# Substitutions in a minibinder against a Spirochaetota thioredoxin

The target was a thiol-disulfide isomerase/thioredoxin from Spirochaetota.

Target sequence: MNSFHEFDNLEDVKEFIKSGRMRLVYLSRPACGVCSAIKIKVLEIIGKYPELEGTYVNMDIIPESAGEFSIFTIPGIILYIDGKESIREARYVSIEQLEAQIDRFYHMIFD

Starting binder sequence: DIFIRKLKEALLSILDDIEDFLFYLFRQFKKRTKHGEDDEERDRVERIFIAIFAIIRIFRHIINYILQ

Every structure and outcome here was computed by prediction, and none was measured in an assay.

## Round 1: F23M

Replacing F23 with methionine in the binder's first helix had a negative predicted effect. The phenylalanine had rested against R104, F105 and M108 on a target helix, whereas methionine reached only M108. The binder shifted, and among other changes its D20 lost a salt bridge to target R104 while its E19 formed one. A flexible chain probably covered this patch less well than a flat ring. The starting sequence remained the working design, the one on which the next substitution was made.

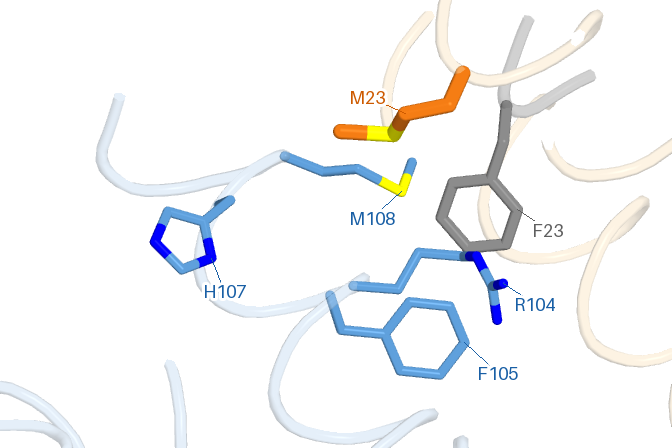
F23M beside target R104, F105, H107 and M108, with the old side chain in gray, the new one in orange and target residues in blue. Only one of the repeated predictions is pictured each time, with dashes for its possible hydrogen bonds; the text follows the consensus of the predictions, so the two can differ.

## Round 2: I50H

With I50H, in the binder's second helix, the modelled interface deteriorated sharply. Isoleucine had packed against target I81 and I109, and the histidine variant could not be placed reliably. A polar ring was probably a poor match for these aliphatic neighbours, and the isoleucine stayed.

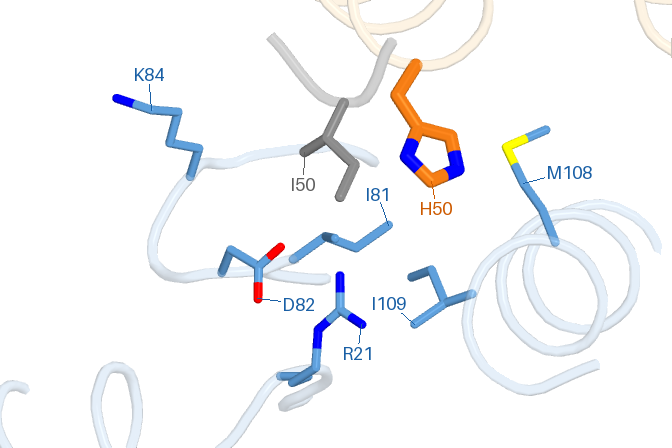
I50H with target R21, I81, D82, K84, M108 and I109.

## Round 3: R47V

The R47V variant, also altered in the second helix, was predicted to bind worse and was set aside. Arginine had only grazed target D82, yet with valine the binder's position became uncertain. So faint a contact does not readily explain the result, although the lost positive charge or valine's lower helix propensity may have contributed.

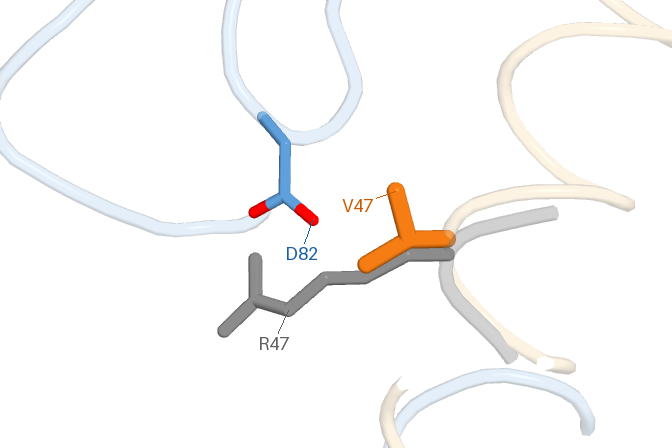
R47V with target D82.

## Round 4: D20Y

The predicted effect of D20Y, in the first helix, was strongly negative. Aspartate had formed a salt bridge with target R104, and the tyrosine variant had no dependable binding arrangement. A bulky, neutral ring cannot supply that charge pairing, which may account for the loss. D20 was retained.

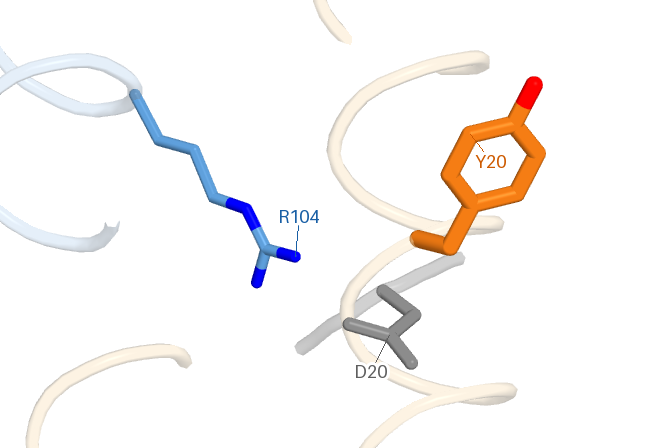
D20Y with target R104.

## Round 5: A51D

When A51 in the second helix became aspartate, the modelled interface improved. Alanine had hardly reached K84, on a target strand, but aspartate both packed against it and formed a salt bridge. The gain plausibly came from giving a nearby positive charge a partner. A51D entered the working design.

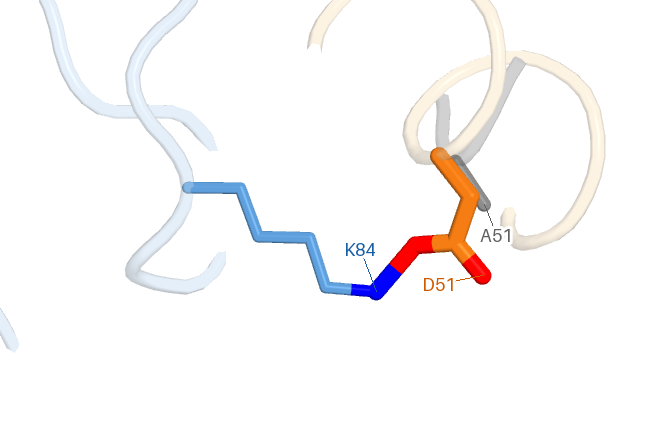
A51D with target K84.

## Round 6: K30D

K30D, in the first helix, was predicted to bind much worse. Lysine had donated hydrogen bonds to the backbone of target M108 and D111, near the end of the target chain. With aspartate, no trustworthy pose emerged. A carboxylate cannot donate those bonds and might also be repelled by D111, so the working design kept its lysine.

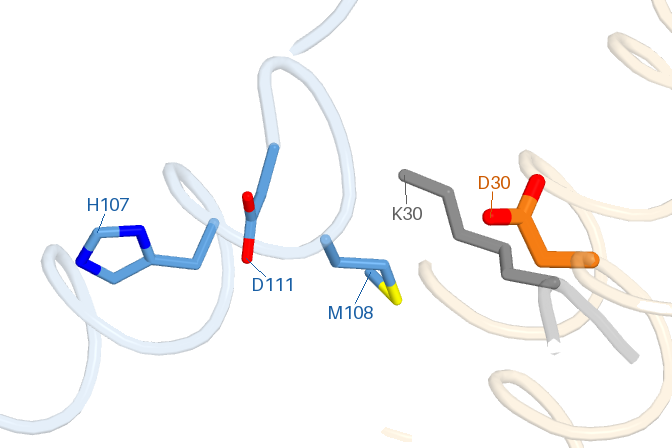
K30D with target H107, M108 and D111.

## Round 7: I50V, D51E and F53E

Together, I50V, D51E and F53E made the modelled interface deteriorate severely, and none was kept. On the binder's second helix, I50 had contacted target I81 and I109, D51 had paired with target K84, and F53 had lain against target F105 and M108. The variant's placement was too uncertain to assign new contacts. Putting a charge against a hydrophobic patch at position 53 was a plausible cause, but the round could not separate it from the shorter side chain at 50 or the longer one at 51.

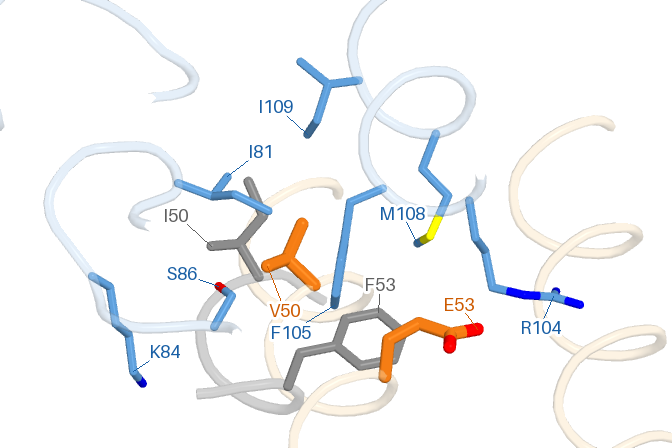
I50V and F53E with target I81, K84, S86, R104, F105, M108 and I109.

## Round 8: K30N

K30N had a large negative predicted effect and was discarded. Lysine's hydrogen bonds to the backbone of target M108 and D111 disappeared, and asparagine made no lasting contact. The binder moved, and its F23 lost touch with target F105. Since a neutral amide fared poorly, as aspartate had, repulsion alone could not explain both results. Lysine's reach and positive charge probably mattered.

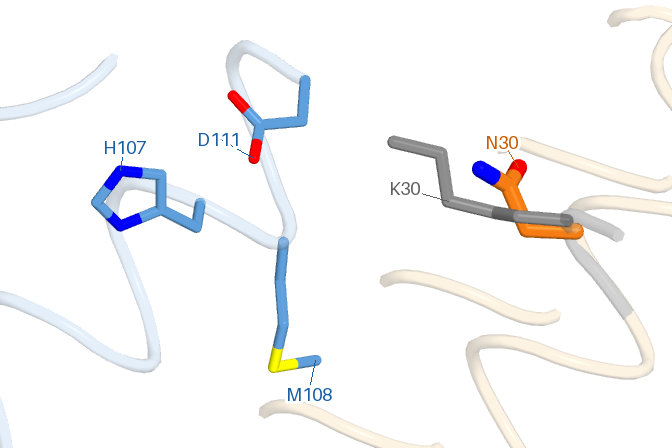
K30N with target H107, M108 and D111.

## Round 9: F26L, I50V and F53W

The combination of F26L, I50V and F53W was predicted to bind far worse. Leucine at 26, in the first helix, still touched target M108, and tryptophan at 53 still met target F105 and M108. Valine at 50 kept target I81 but exchanged I109 for K84, while binder K30 moved a backbone hydrogen bond from target D111 to I109. Keeping hydrophobic side chains and similar partners was not enough, perhaps because their shapes fitted less closely. No single substitution could be blamed, and all were dropped.

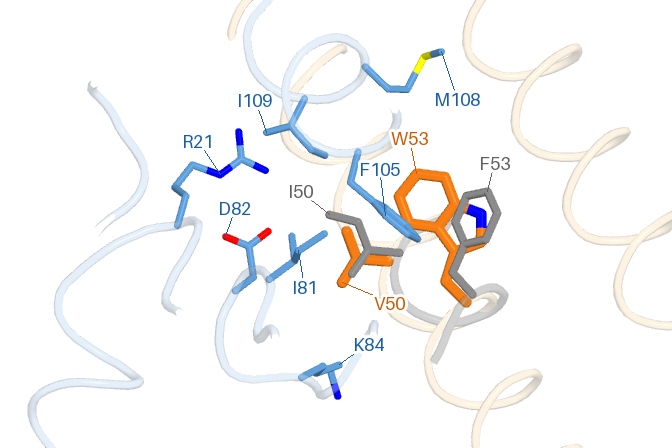
I50V and F53W with target R21, I81, D82, K84, F105, M108 and I109.

## Round 10: L22M, E46K and R57N

With L22M, E46K and R57N, the modelled interface improved greatly. Position 22, in the first helix, had no stable target contact before or after. In the second helix, E46 had formed a salt bridge with target R21. Lysine put a like charge near that arginine, but kept the packing against target I109 and added a hydrogen bond to its backbone. Binder D43 now paired with R21 instead, and binder R27 came near the like-charged target R104.

R57 had lain along target E85, S86 and I87, hydrogen bonding to the S86 backbone and to target Q101. Asparagine preserved the packing but bonded to the side chain and backbone of E85. A small amide suits such a site because it can both donate and accept hydrogen bonds. The rearranged polar contacts may have outweighed the repulsions, though no substitution could be credited alone. All three joined the working design.

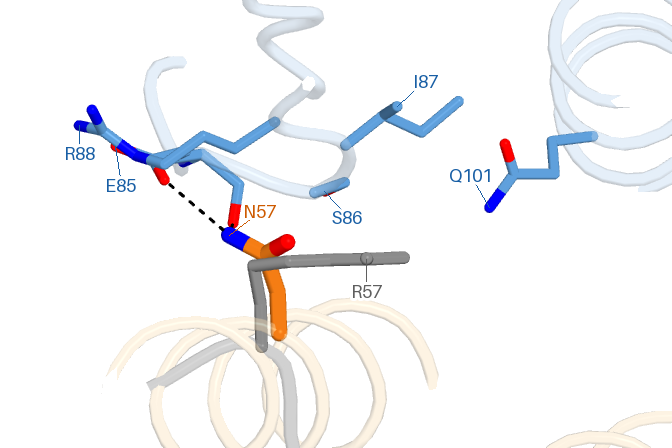
R57N with target E85, S86, I87, R88 and Q101.

## Round 11: I50E

The predicted effect of I50E was heavily negative, and it was not adopted. Glutamate still packed against target I81 and I109 and even formed a salt bridge with target R21. However, it sat near the negative target D82, and binder D43 lost its own bridge to R21. As with histidine, the likely cost was a polar group in a hydrophobic site, and the new ion pair merely replaced an existing one.

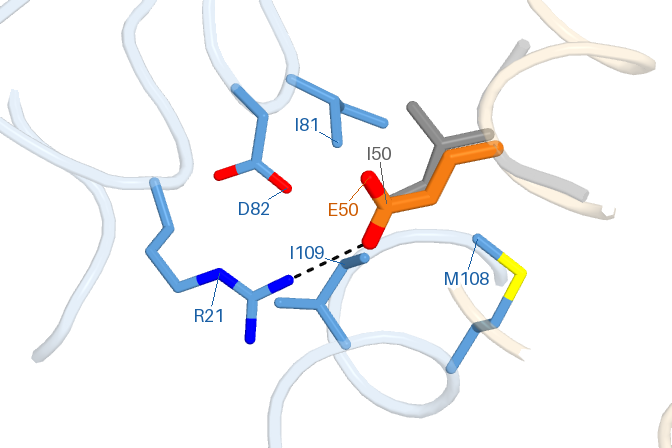
I50E with target R21, I81, D82, M108 and I109.

## Round 12: F23W

F23W was predicted to bind substantially worse, so phenylalanine stayed. Tryptophan kept the contacts with target R104 and M108 but lost F105, as methionine had. The binder settled differently, breaking the salt bridge between its D43 and target R21. Aromatic character alone thus seemed insufficient, and the site appeared to prefer phenylalanine's particular size and shape.

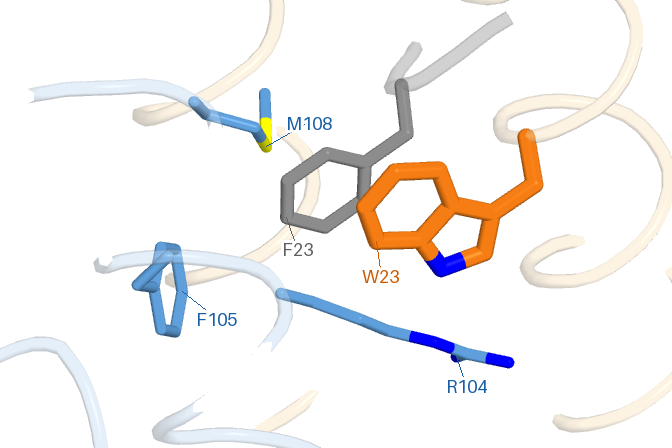
F23W with target R104, F105 and M108.

## Round 13: R44K, K46I and F53L

The modelled interface deteriorated markedly with R44K, K46I and F53L, all in the second helix. Neither residue at 44 engaged the target consistently. Isoleucine at 46 gave up lysine's packing and backbone hydrogen bond at target I109 and only brushed target M108. Leucine at 53 still contacted target F105 and M108, but in the shifted complex binder F23 lost F105 and binder D43 lost target R21. Either the missing hydrogen bond or the smaller side chain at 53 could have contributed. The working design was unchanged.

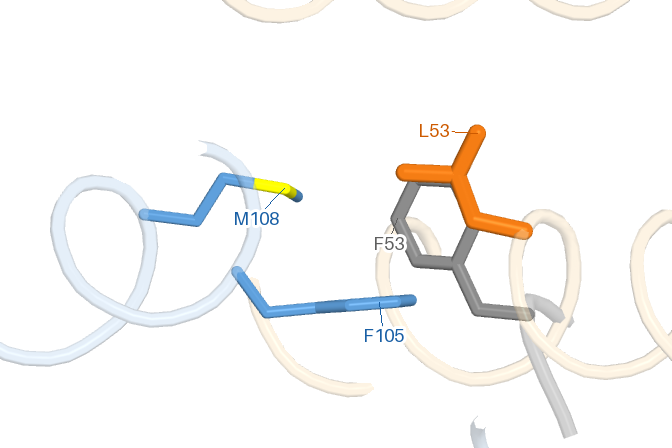
F53L with target F105 and M108.

## Round 14: N57W

N57W had a strongly negative predicted effect and was rejected. Asparagine had hydrogen bonded to target E85 and packed along E85, S86 and I87, whereas the tryptophan variant found no convincing position. The long but flexible arginine had been accommodated here, so the difficulty may have been a rigid, bulky ring with little hydrogen bonding capacity.

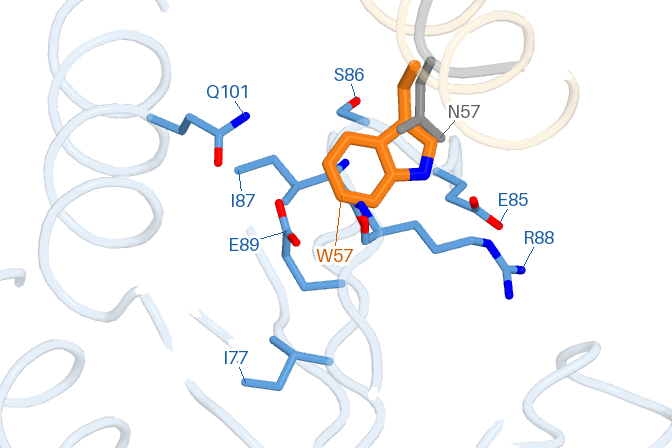
N57W, with the variant laid onto the earlier design's pose, beside target I77, E85, S86, I87, R88, E89 and Q101.

## Round 15: F23I

With F23I, the binder was predicted to bind much worse. Phenylalanine's packing against target R104, F105 and M108 gave way to an unresolved pose. Isoleucine is hydrophobic but short and branched, and probably could not span the patch. Like methionine and tryptophan, it did not replace F23 in the working design.

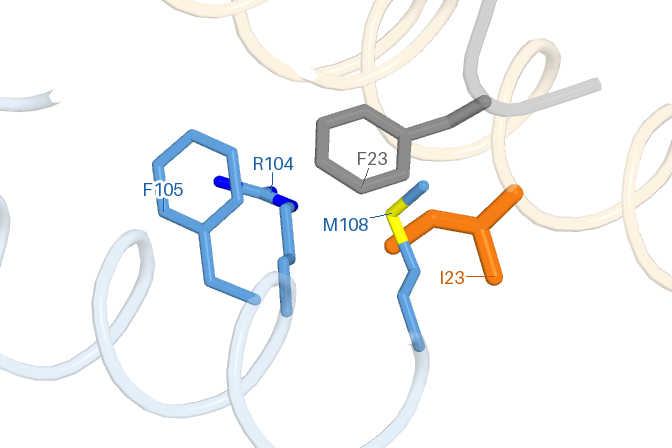
F23I with target R104, F105 and M108.

## Round 16: F53K, A54R and N57T

For F53K, A54R and N57T together, the predicted effect was negative and large. Lysine at 53 still lay against target F105 and M108, adding R104 and a hydrogen bond to target Q101. Alanine at 54 had only skimmed target K84 and E85. Arginine there packed against target K84, S86 and F105 and hydrogen bonded to S86 and the I81 backbone, but brought its charge close to K84. Threonine at 57 lost the bonds to target E85, keeping I87 and bonding to Q101.

The binder shifted, separating its F23 from target F105 and its D43 from target R21. The new contacts perhaps failed to repay the cost of placing charges beside hydrophobic and positive groups. The individual effects were unresolved, and the set was discarded.

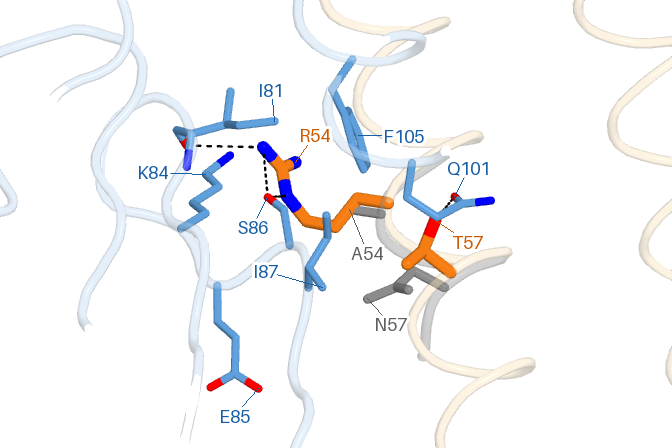
N57T and A54R, with the old binder laid onto the new pose, beside target I81, K84, E85, S86, I87, Q101 and F105.

## Round 17: F26Y, I50Y and F53I

Combining F26Y, I50Y and F53I caused a steep deterioration in the modelled interface. The original residues had covered a hydrophobic surface on the target, with F26 on M108, I50 on I81 and I109, and F53 on F105 and M108. The variant could not be positioned with any certainty. Added hydroxyl groups and redistributed bulk may have spoiled the fit, but no one substitution was shown to be responsible. None was carried forward.

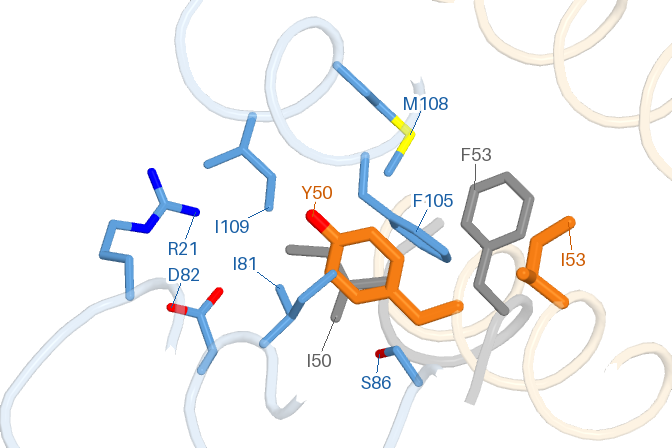
I50Y and F53I with target R21, I81, D82, S86, F105, M108 and I109.

## Round 18: D43E

D43E, in the second helix, was predicted to bind better and entered the working design. Glutamate kept aspartate's salt bridge with target R21, while coming near the like-charged target D82. Its extra methylene may have allowed a more comfortable pairing, although the contacts alone do not establish why it helped.

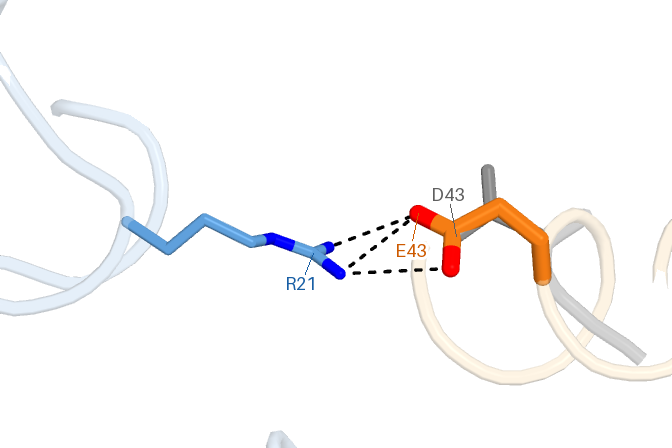
D43E with target R21.

## The final design

The best design overall carried L22M, D43E, E46K, A51D and R57N. It was predicted to bind far better than the starting design, and its interface was modelled with confidence.

Final binder sequence: DIFIRKLKEALLSILDDIEDFMFYLFRQFKKRTKHGEDDEERERVKRIFIDIFAIINIFRHIINYILQ

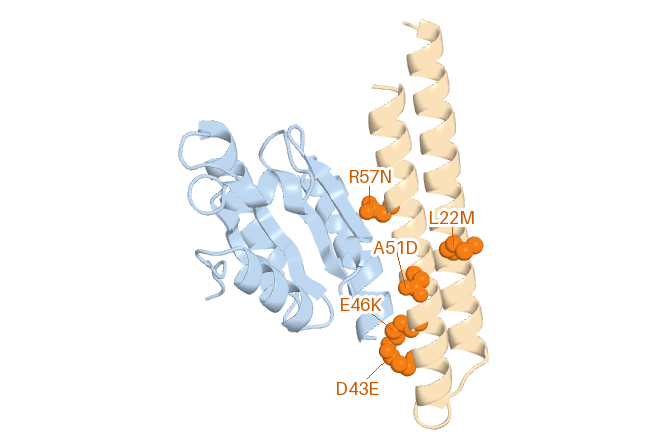
The whole final complex, with the target in pale blue, the binder in pale orange and the side chains that differ from the start as orange spheres.

## What the predictions favor for this target

The predictions favored a closely fitted hydrophobic centre, with binder F23, F26 and F53 on the target helix around F105 and M108, and binder I50 against target I81 and I109. Phenylalanine at 23 and isoleucine at 50 had direct support from single substitutions. Positions 26 and 53 were changed only in combinations, so the case for their phenylalanines was less direct.

Around that centre, the models favored acidic binder residues facing basic target residues: D20 with R104, E43 with R21 and D51 with K84. They also favored long, positive side chains, with K30 reaching the backbone at the target's C-terminal end and R47 pairing with target D82 in the final complex. Binder K46, bonded to the backbone of target I109, and binder N57, bonded to target E85, belonged to the most favorable combination but were never introduced separately. Binder A54 and H61 added packing against target K84 and R88, respectively.

The predictions argued against polar groups at binder position 50, reshaping the side chain at 23, shortening the basic residues at 30 and 47, and placing bulky rings at 20 or 57. New salt bridges and hydrogen bonds were not enough in themselves, and the favored designs added them while preserving the hydrophobic fit.